Nanobody mutations against a helix-turn-helix domain-containing protein

Target sequence: MTQDWYSIEQVAERLGLHVATVRGYVRDGRLNAVRIGKQYRVARADFEALTGRPADPGERERRLDVSAVLDVDGIDAETADRITTLLNGLPTGPRGKPVLHLHAVHDAERARLKVLTTGEARATAEVLRLVAALVEEETA

Starting nanobody sequence: QLQLVESGGGLVQAGGSMRLSCAASGTIITYEMGWHRQAPGKQRELVAKIAVFRTDYDDSVKGRFTISRDNTKNTVYLQMNSLKVEDTAVYYCAARRLLNLDRIYWGQGTQVTVSS

Computed backbone of the complex, before any changes:
Amino acid sequence: MTQDWYSIEQVAERLGLHVATVRGYVRDGRLNAVRIGKQYRVARADFEALTGRPADPGERERRLDVSAVLDVDGIDAETADRITTLLNGLPTGPRGKPVLHLHAVHDAERARLKVLTTGEARATAEVLRLVAALVEEETA
Amino acid sequence: QLQLVESGGGLVQAGGSMRLSCAASGTIITYEMGWHRQAPGKQRELVAKIAVFRTDYDDSVKGRFTISRDNTKNTVYLQMNSLKVEDTAVYYCAARRLLNLDRIYWGQGTQVTVSS
């Protein structure tokens, strides 16, 4: 399990600093900390913001990312517009960091809809299943 | 035509929990699925809805109710926790095609009664 909270002493140890220096960072607003009783606790996100890197380097999240391009040929403009609007409006990421970048572009002259996606593999697979089902539904 | 069958309703004490299920006759990934409820003498109102990557809740149920779905079973669920007497209603499953929102497909409804 990743450690979500750090003591001032743990922050100092990780940074190779004296505890007094880290307490100074908290006092000066350079490091956010929550006081619980007489102790300060530093959230992992605040520690990572201070250093610009993961607090626990050995606890990196595993990721499988995919880049995919779908081409849909022979699609009429109205259907392509509906699918494009739906796909480009999908909420595809957590707060402020999208899990999936998704872009749909319709080439009306060629009757072609192109869907470009980059992101987490399971989210990408779900989009592929959605697009296939949408195209099948409209051609049936 | 998509057909919807609700189950899981019944009598529960205030503070209790209940899970509703809605089985669909076909693939639901291309649909916005939802739960609505109608209390005696009131209009049918949206409770929760779910589509690919999106869930929305009425403010009266946020934090207490959770909508979820299983696309492989074509089933939508409503987990209802911390139930209140005012949650008493007939709960209806609903579906709209993502590409054509003009038609709503309704289930038959399941009664949920919360006693004090």
């Amino acid at each position: 399990m990743t450690q979500d909270w750090y003591s001032i002493e743990q922050v100092a140890e990780r940074l190779g600093l004296h505890v007094a220096t880290v307490r100074g960072y908290v006092r000066d607003g350079r490091l956010n900390a929550v006081r619980i009783g007489k102790q300060y606790r530093v959230a992992r996100a605040d520690f990572e913001a201070l250093t610009g890197r993961p607090a626990d380097p050995g606890e990196r999240e595993r990721r499988l990312d995919v880049s995919a391009v779908l081409d849909v040929d022979g699609i009429d403009a109205e259907t392509a517009d509906r699918i494009t609007t739906l796909l480009n409006g999908l909420p595809t990421g957590p707060r402020g960091k999208p899990v999936l970048h998704l872009h749909a572009v319709h080439d009306a002259e060629r009757a072609r809809l192109k869907v470009l996606t980059t992101g987490e593999a399971r989210a990408t697979a779900e989009v592929l299943r959605l697009v296939a089902a949408l195209v099948e539904e409209e051609t049936a | 035509q998509l057909q919807l069958v609700e189950s899981g309703g019944g009598l529960v004490q205030a503070g209790g929990s209940m899970r509703l299920s809605c089985a669909a006759s076909g693939t639901i990934i291309t649909y916005e699925m939802g739960w609505h409820r109608q209390a005696p003498g009131k209009q049918r109102e949206l409770v929760a809805k779910i589509a690919v990557f999106r869930t929305d809740y009425d403010d009266s149920v946020k934090g207490r109710f959770t909508i979820s779905r299983d696309n492989t079973k074509n089933t939508v669920y409503l987990q209802m926790n911390s139930l209140k007497v005012e949650d008493t209603a007939v709960y209806y499953c609903a579906a709209r095609r993502l590409l054509n929102l003009d038609r709503i497909y309704w289930g038959q409804g399941t009664q949920v009664t919360v006693s004090s």

All structures and effects on binding described here were inferred by computation, not observed in experiments.

1. The starting nanobody served as the template, the best design so far. R54F replaced its CDR2 arginine, which lay against target loop residue Pro91. The mutant underperformed in silico. No reliable pose emerged, so any preference for a flexible, polar side chain here remained conjecture.

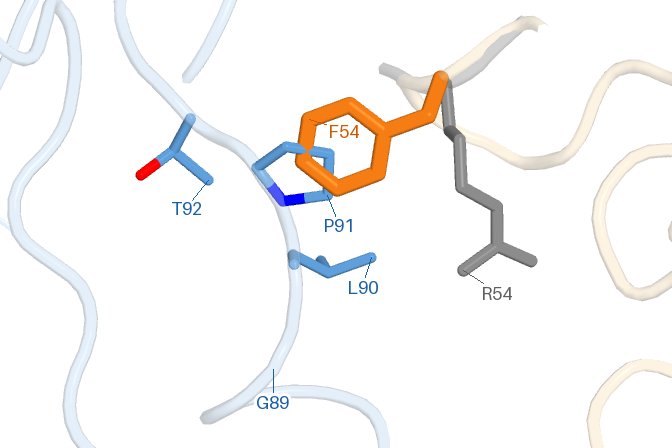
R54F is overlaid on the template's pose, with the old side chain gray, the new one orange and target residues Gly89 to Thr92 blue. The close-ups each come from a single predicted structure, whose polar contacts are dashed; the text goes by what most predictions agree on, which may be fewer bonds.

2. T30F altered the CDR1 threonine that touched target Ala133 and Leu134 and hydrogen-bonded to Glu137. The modelled interface deteriorated sharply, leaving the pose uncertain. Phenylalanine lacks the hydroxyl for that bond, and its ring may have crowded the target helix.

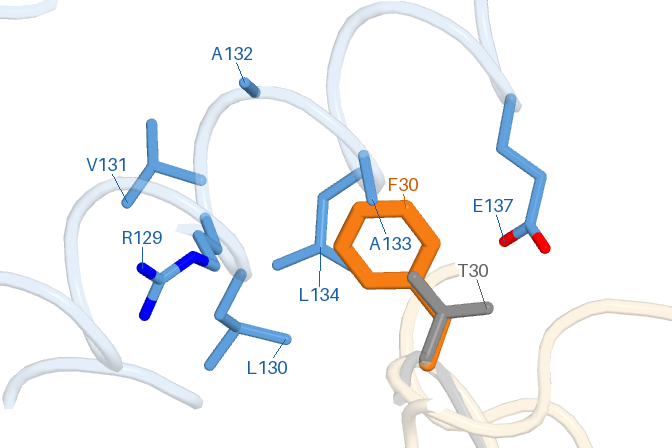
T30F is laid onto the template's pose beside target Ala133, Leu134 and Glu137.

3. L98A shortened a CDR3 leucine that rested on target Leu86. This mutant underperformed by a wide margin in silico and could not be placed reliably. Alanine was probably too short to maintain the hydrophobic contact.

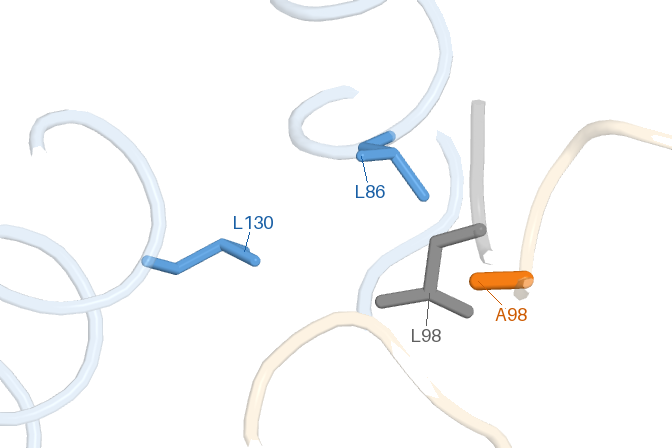
L98A is shown with target Leu86 and Leu130.

4. T30R/R54M changed both the threonine bonded to target Glu137 and the arginine beside target Pro91. The modelled interface deteriorated greatly. Arginine might in principle have paired with Glu137, but no dependable pose supported this, and the mutations' effects could not be separated.

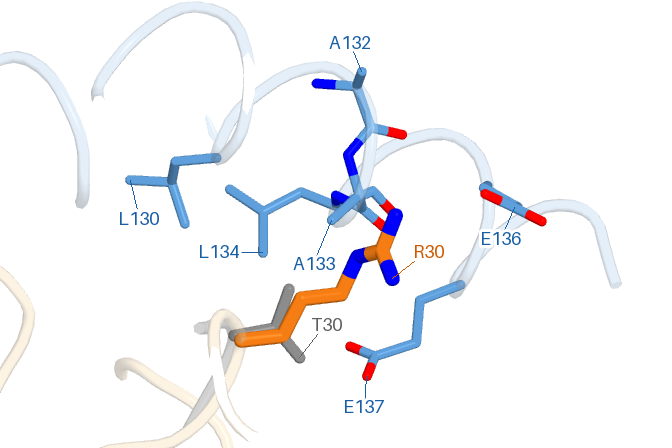
T30R is superimposed on the template's pose near target Ala133, Glu136 and Glu137.

5. L98W put tryptophan in place of the leucine touching target Leu86. The mutant strongly underperformed in silico, with no clear binding mode. Since alanine had also fared poorly, the position appeared to need a hydrophobic side chain of roughly leucine's size and shape.

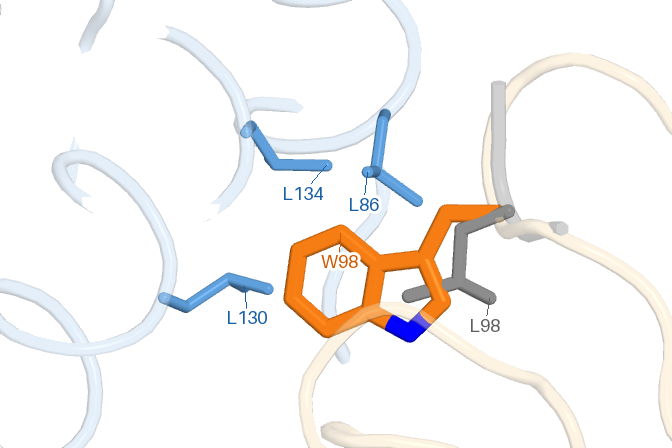
L98W is overlaid on the template's pose with target Leu86, Leu130 and Leu134.

6. Y31H/F53E replaced CDR1 Tyr31, which only grazed target Glu137, and CDR2 Phe53, which nestled among target Leu100, Ala123, Glu126 and Val127. The modelled interface deteriorated severely, and its geometry was unresolved. A carboxylate in a largely nonpolar patch beside Glu126 was a plausible cause, although Y31H may have contributed.

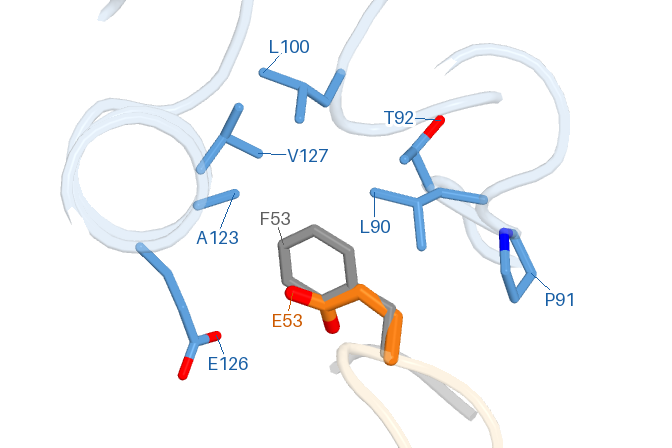
F53E is laid onto the template's pose among target Leu100, Ala123, Glu126 and Val127.

7. I29P/F53L changed CDR1 Ile29, which contacted target Arg129 and Leu130, along with the phenylalanine facing target Leu100 and Val127. In silico, the pair underperformed heavily and gave no trustworthy pose. Proline may have distorted CDR1, or leucine may have underfilled the ring's space.

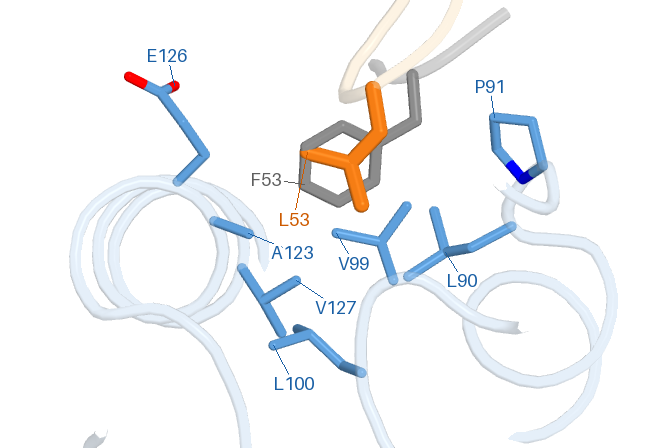
F53L is shown with target Pro91, Leu100, Ala123 and Val127.

8. R97G/L99F altered CDR3, where Arg97 formed salt bridges with target Glu137 and Glu138, and Leu99 sat among target Arg82, Ile83, Leu86, Leu134 and Glu138. The modelled interface deteriorated markedly. New contacts could not be assigned, but lost charge pairing, a looser loop or an ill-fitting ring could each have been responsible.

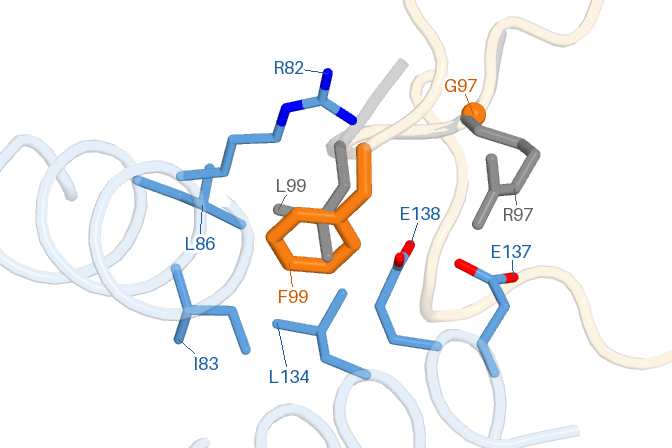
R97G/L99F is overlaid on the template's pose near target Ile83, Leu86, Glu137 and Glu138.

9. T30I/L99A exchanged the threonine bonded to target Glu137 and the leucine lying between target Ile83 and Leu134. The mutant underperformed badly in silico, and its placement was uncertain. Loss of the hydroxyl, reduced hydrophobic burial or both were likely explanations.

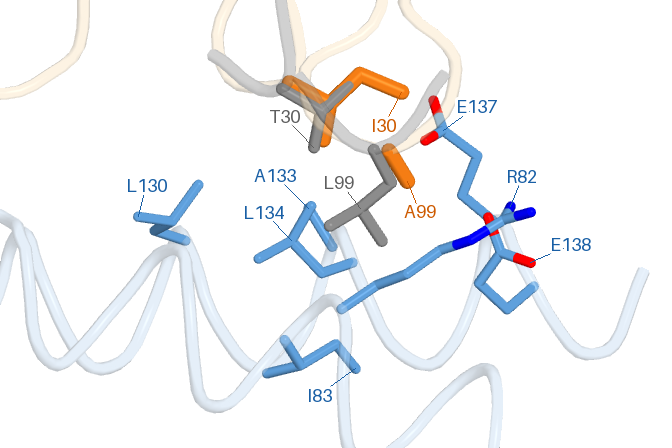
T30I/L99A is superimposed on the template's pose with target Ile83, Leu134 and Glu137.

10. R54N/L99Y substituted the arginine at target Pro91 and the leucine at target Ile83 and Leu86. The modelled interface deteriorated, though less than with R97G/L99F. No reliable pose explained the difference, but it cautioned against blaming that earlier, larger loss solely on a ring at binder position 99.

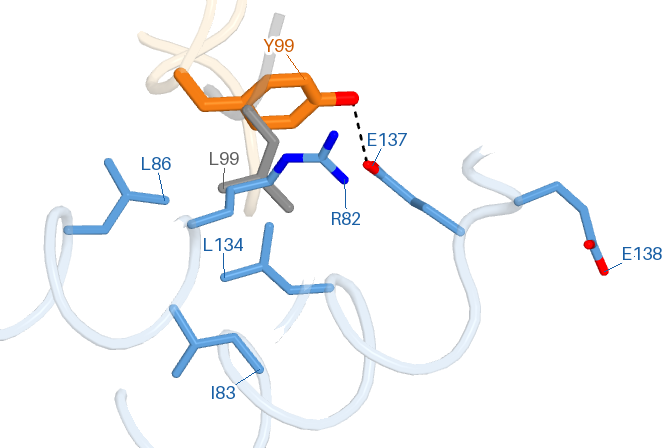
L99Y is shown among target Arg82, Ile83, Leu86 and Leu134.

11. V52L lengthened a CDR2 valine that touched target Leu130. The mutant outperformed the template in silico and replaced it. Leu52 kept that contact and also reached target Glu126 and Val127, suggesting fuller packing along the helix. Elsewhere, binder Asn71 gained a hydrogen bond to target Glu126, and binder Arg54 gained one to the backbone of target Gly93 while approaching the like-charged Arg95.

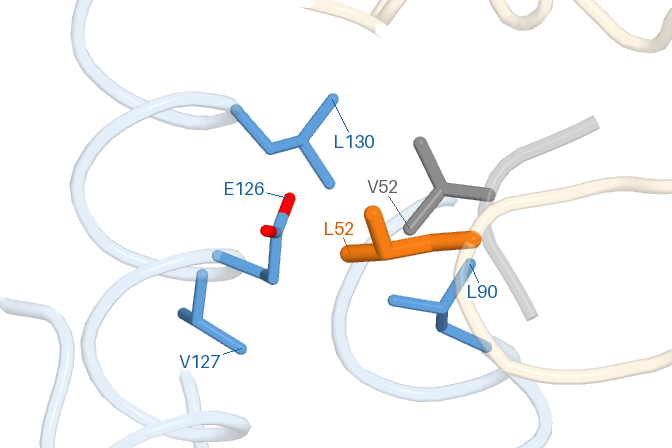
V52L is shown with target Leu90, Glu126, Val127 and Leu130.

12. On the V52L template, R54F/N100R changed the arginine beside target Pro91, Gly93 and Arg95, together with CDR3 Asn100, which had no persistent contact. The modelled interface deteriorated steeply, without a dependable pose. R54F had already been unfavorable alone, but the share due to each mutation here was unknown.

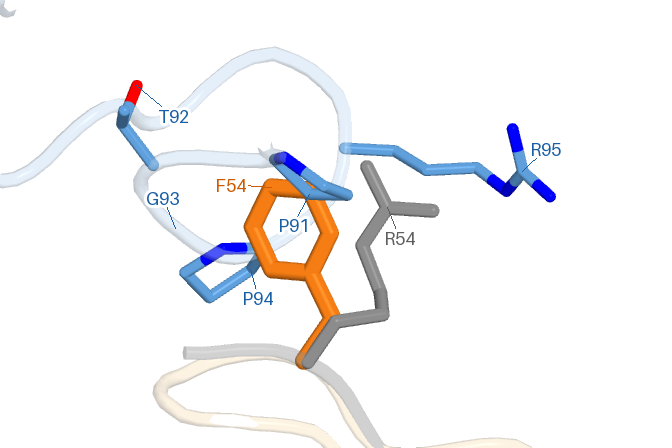
R54F is laid onto the template's pose beside target Pro91 to Arg95.

13. L99S replaced the leucine that contacted target Arg82, Ile83, Leu86 and Leu134 and whose backbone hydrogen-bonded to Arg82. The mutant greatly underperformed in silico. Its pose was unresolved, but this single change suggested that a small polar residue could not cover the nonpolar surface between the target helices.

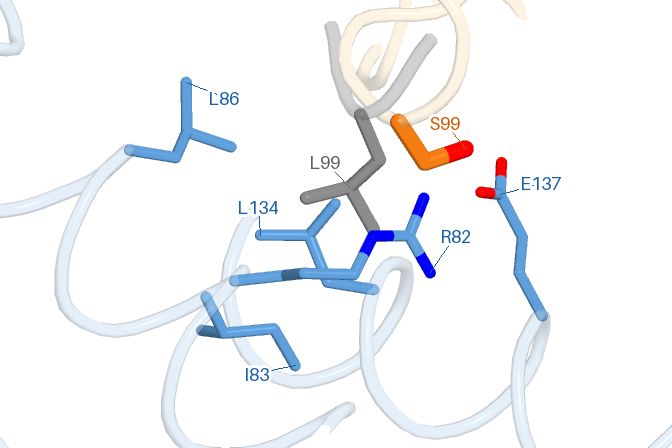
L99S is overlaid on the template's pose among target Arg82, Ile83, Leu86 and Leu134.

14. L52N/R97N substituted the leucine against target Glu126, Val127 and Leu130 and the arginine that, in this template, paired with target Glu137 near Arg82. A large deterioration of the modelled interface followed, with no settled pose. The asparagines presumably sacrificed hydrophobic packing, charge attraction or both.

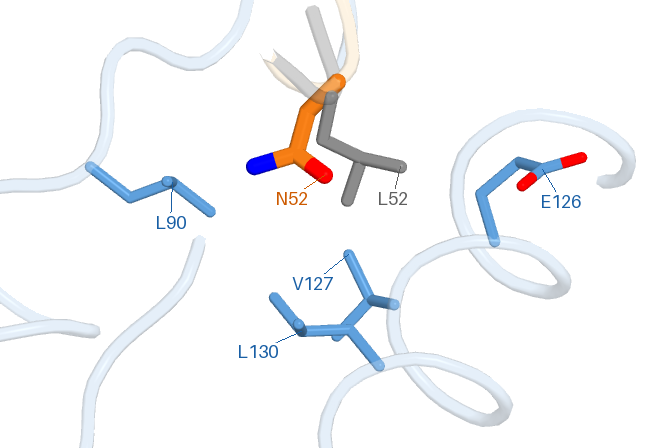
L52N is superimposed on the template's pose near target Glu126, Val127 and Leu130.

15. T30N/L99W changed the threonine against target Ala133, Leu134 and Glu137 and the leucine against target Ile83 and Leu86. The mutant underperformed severely in silico and could not be positioned with confidence. Asparagine may have missed threonine's hydrogen-bond geometry, or tryptophan may have fitted poorly between the helices.

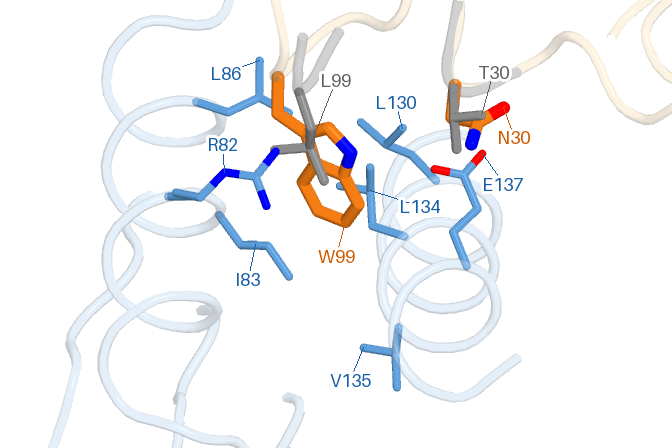
T30N/L99W is laid onto the template's pose with target Ile83, Leu86, Leu134 and Glu137.

16. I29E/R54V replaced the isoleucine on target Arg129 and Leu130 and the arginine at target Pro91 and Gly93. The modelled interface deteriorated. Binder Glu29 retained only Arg129, while Val54 touched Pro91 without the bond to Gly93. Binder Phe53 lost target Leu90, Pro91 and Thr92 but gained Val99, and binder Leu98 reached target Leu130. These gains apparently did not offset the losses.

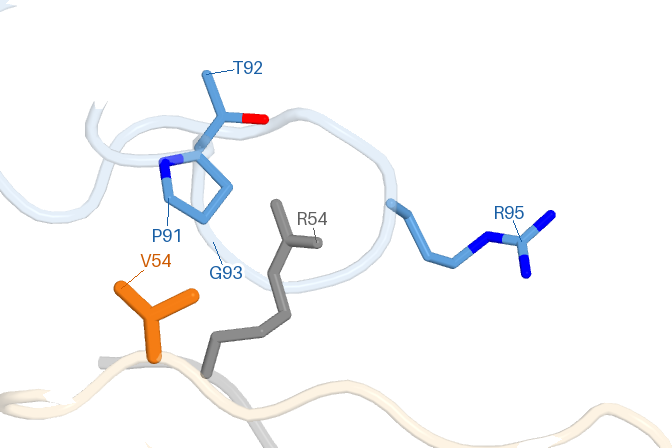
R54V is shown with target Pro91, Thr92, Gly93 and Arg95.

17. N100R/L101P altered neighboring CDR3 residues, neither of which touched the target consistently. The modelled interface improved, and this mutant became the template. Binder Arg100 formed salt bridges with target Glu78 and Glu138, hydrogen-bonded to Thr79 and lay against Arg82 and Glu138, whereas Pro101 made no lasting contact. The acidic partners probably outweighed repulsion from Arg82. Meanwhile, binder Phe53 lost target Thr92, and binder Arg54 lost target Pro91 and Gly93.

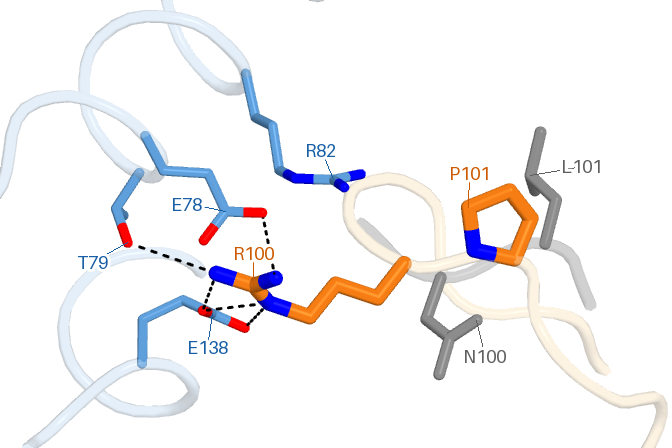
N100R/L101P is shown near target Glu78, Thr79, Arg82 and Glu138, with the previous binder laid onto the new pose.

18. R100N restored asparagine in place of the arginine bridging target Glu78 and Glu138, keeping binder Pro101. The mutant underperformed sharply in silico. Asn100 hydrogen-bonded to target Arg82 and Glu138 but could form no salt bridges. Binder Arg97 also lost its bridge to Glu138, and binder Leu99 its backbone bond to Arg82. New contacts from binder Leu52 to target Leu90 and binder Asn71 to target Glu126 did not compensate. Arg100 therefore seemed central to the preceding gain, although a supporting role for Pro101 remained possible.

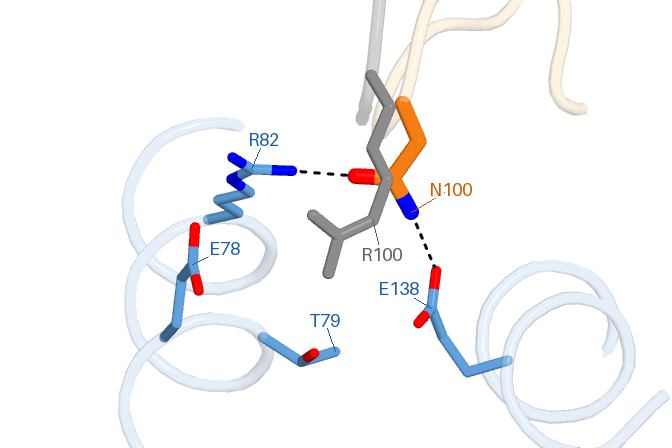
R100N is shown with target Glu78, Thr79, Arg82 and Glu138.

The best design overall was V52L/N100R/L101P. It far outperformed the starting nanobody in silico, and its interface was predicted with moderate confidence.

Final sequence: QLQLVESGGGLVQAGGSMRLSCAASGTIITYEMGWHRQAPGKQRELVAKIALFRTDYDDSVKGRFTISRDNTKNTVYLQMNSLKVEDTAVYYCAARRLLRPDRIYWGQGTQVTVSS

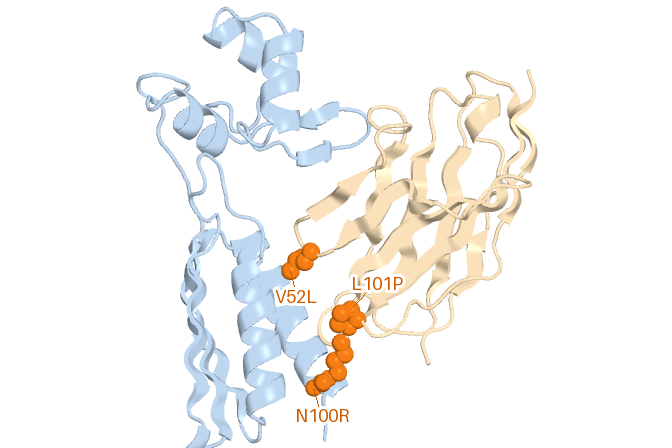
The final complex is shown with the target pale blue, the binder pale orange and the V52L/N100R/L101P side chains as orange spheres.

Taken together, the predictions favored hydrophobic packing on the target helices, bordered by polar and positively charged groups. Single mutations supported leucine at binder position 52 against target Val127 and Leu130, at 98 against target Leu86, and at 99 among target Ile83, Leu86 and Leu134. They also supported a small hydrogen-bonding threonine at binder position 30, facing target Glu137, and arginine at 100, between target Glu78 and Glu138. The binder's aliphatic Ile29 on target Leu130, aromatic Phe53 near target Leu100, and cationic Arg97 at target Glu137 and Glu138 also appeared worth keeping, although they were changed only in double mutants.

The predictions disfavored aromatic replacements at binder positions 30, 54 and 98, truncation at 98 and a small polar residue at 99. Less directly, they argued against placing acidic or polar side chains on the target's hydrophobic patches.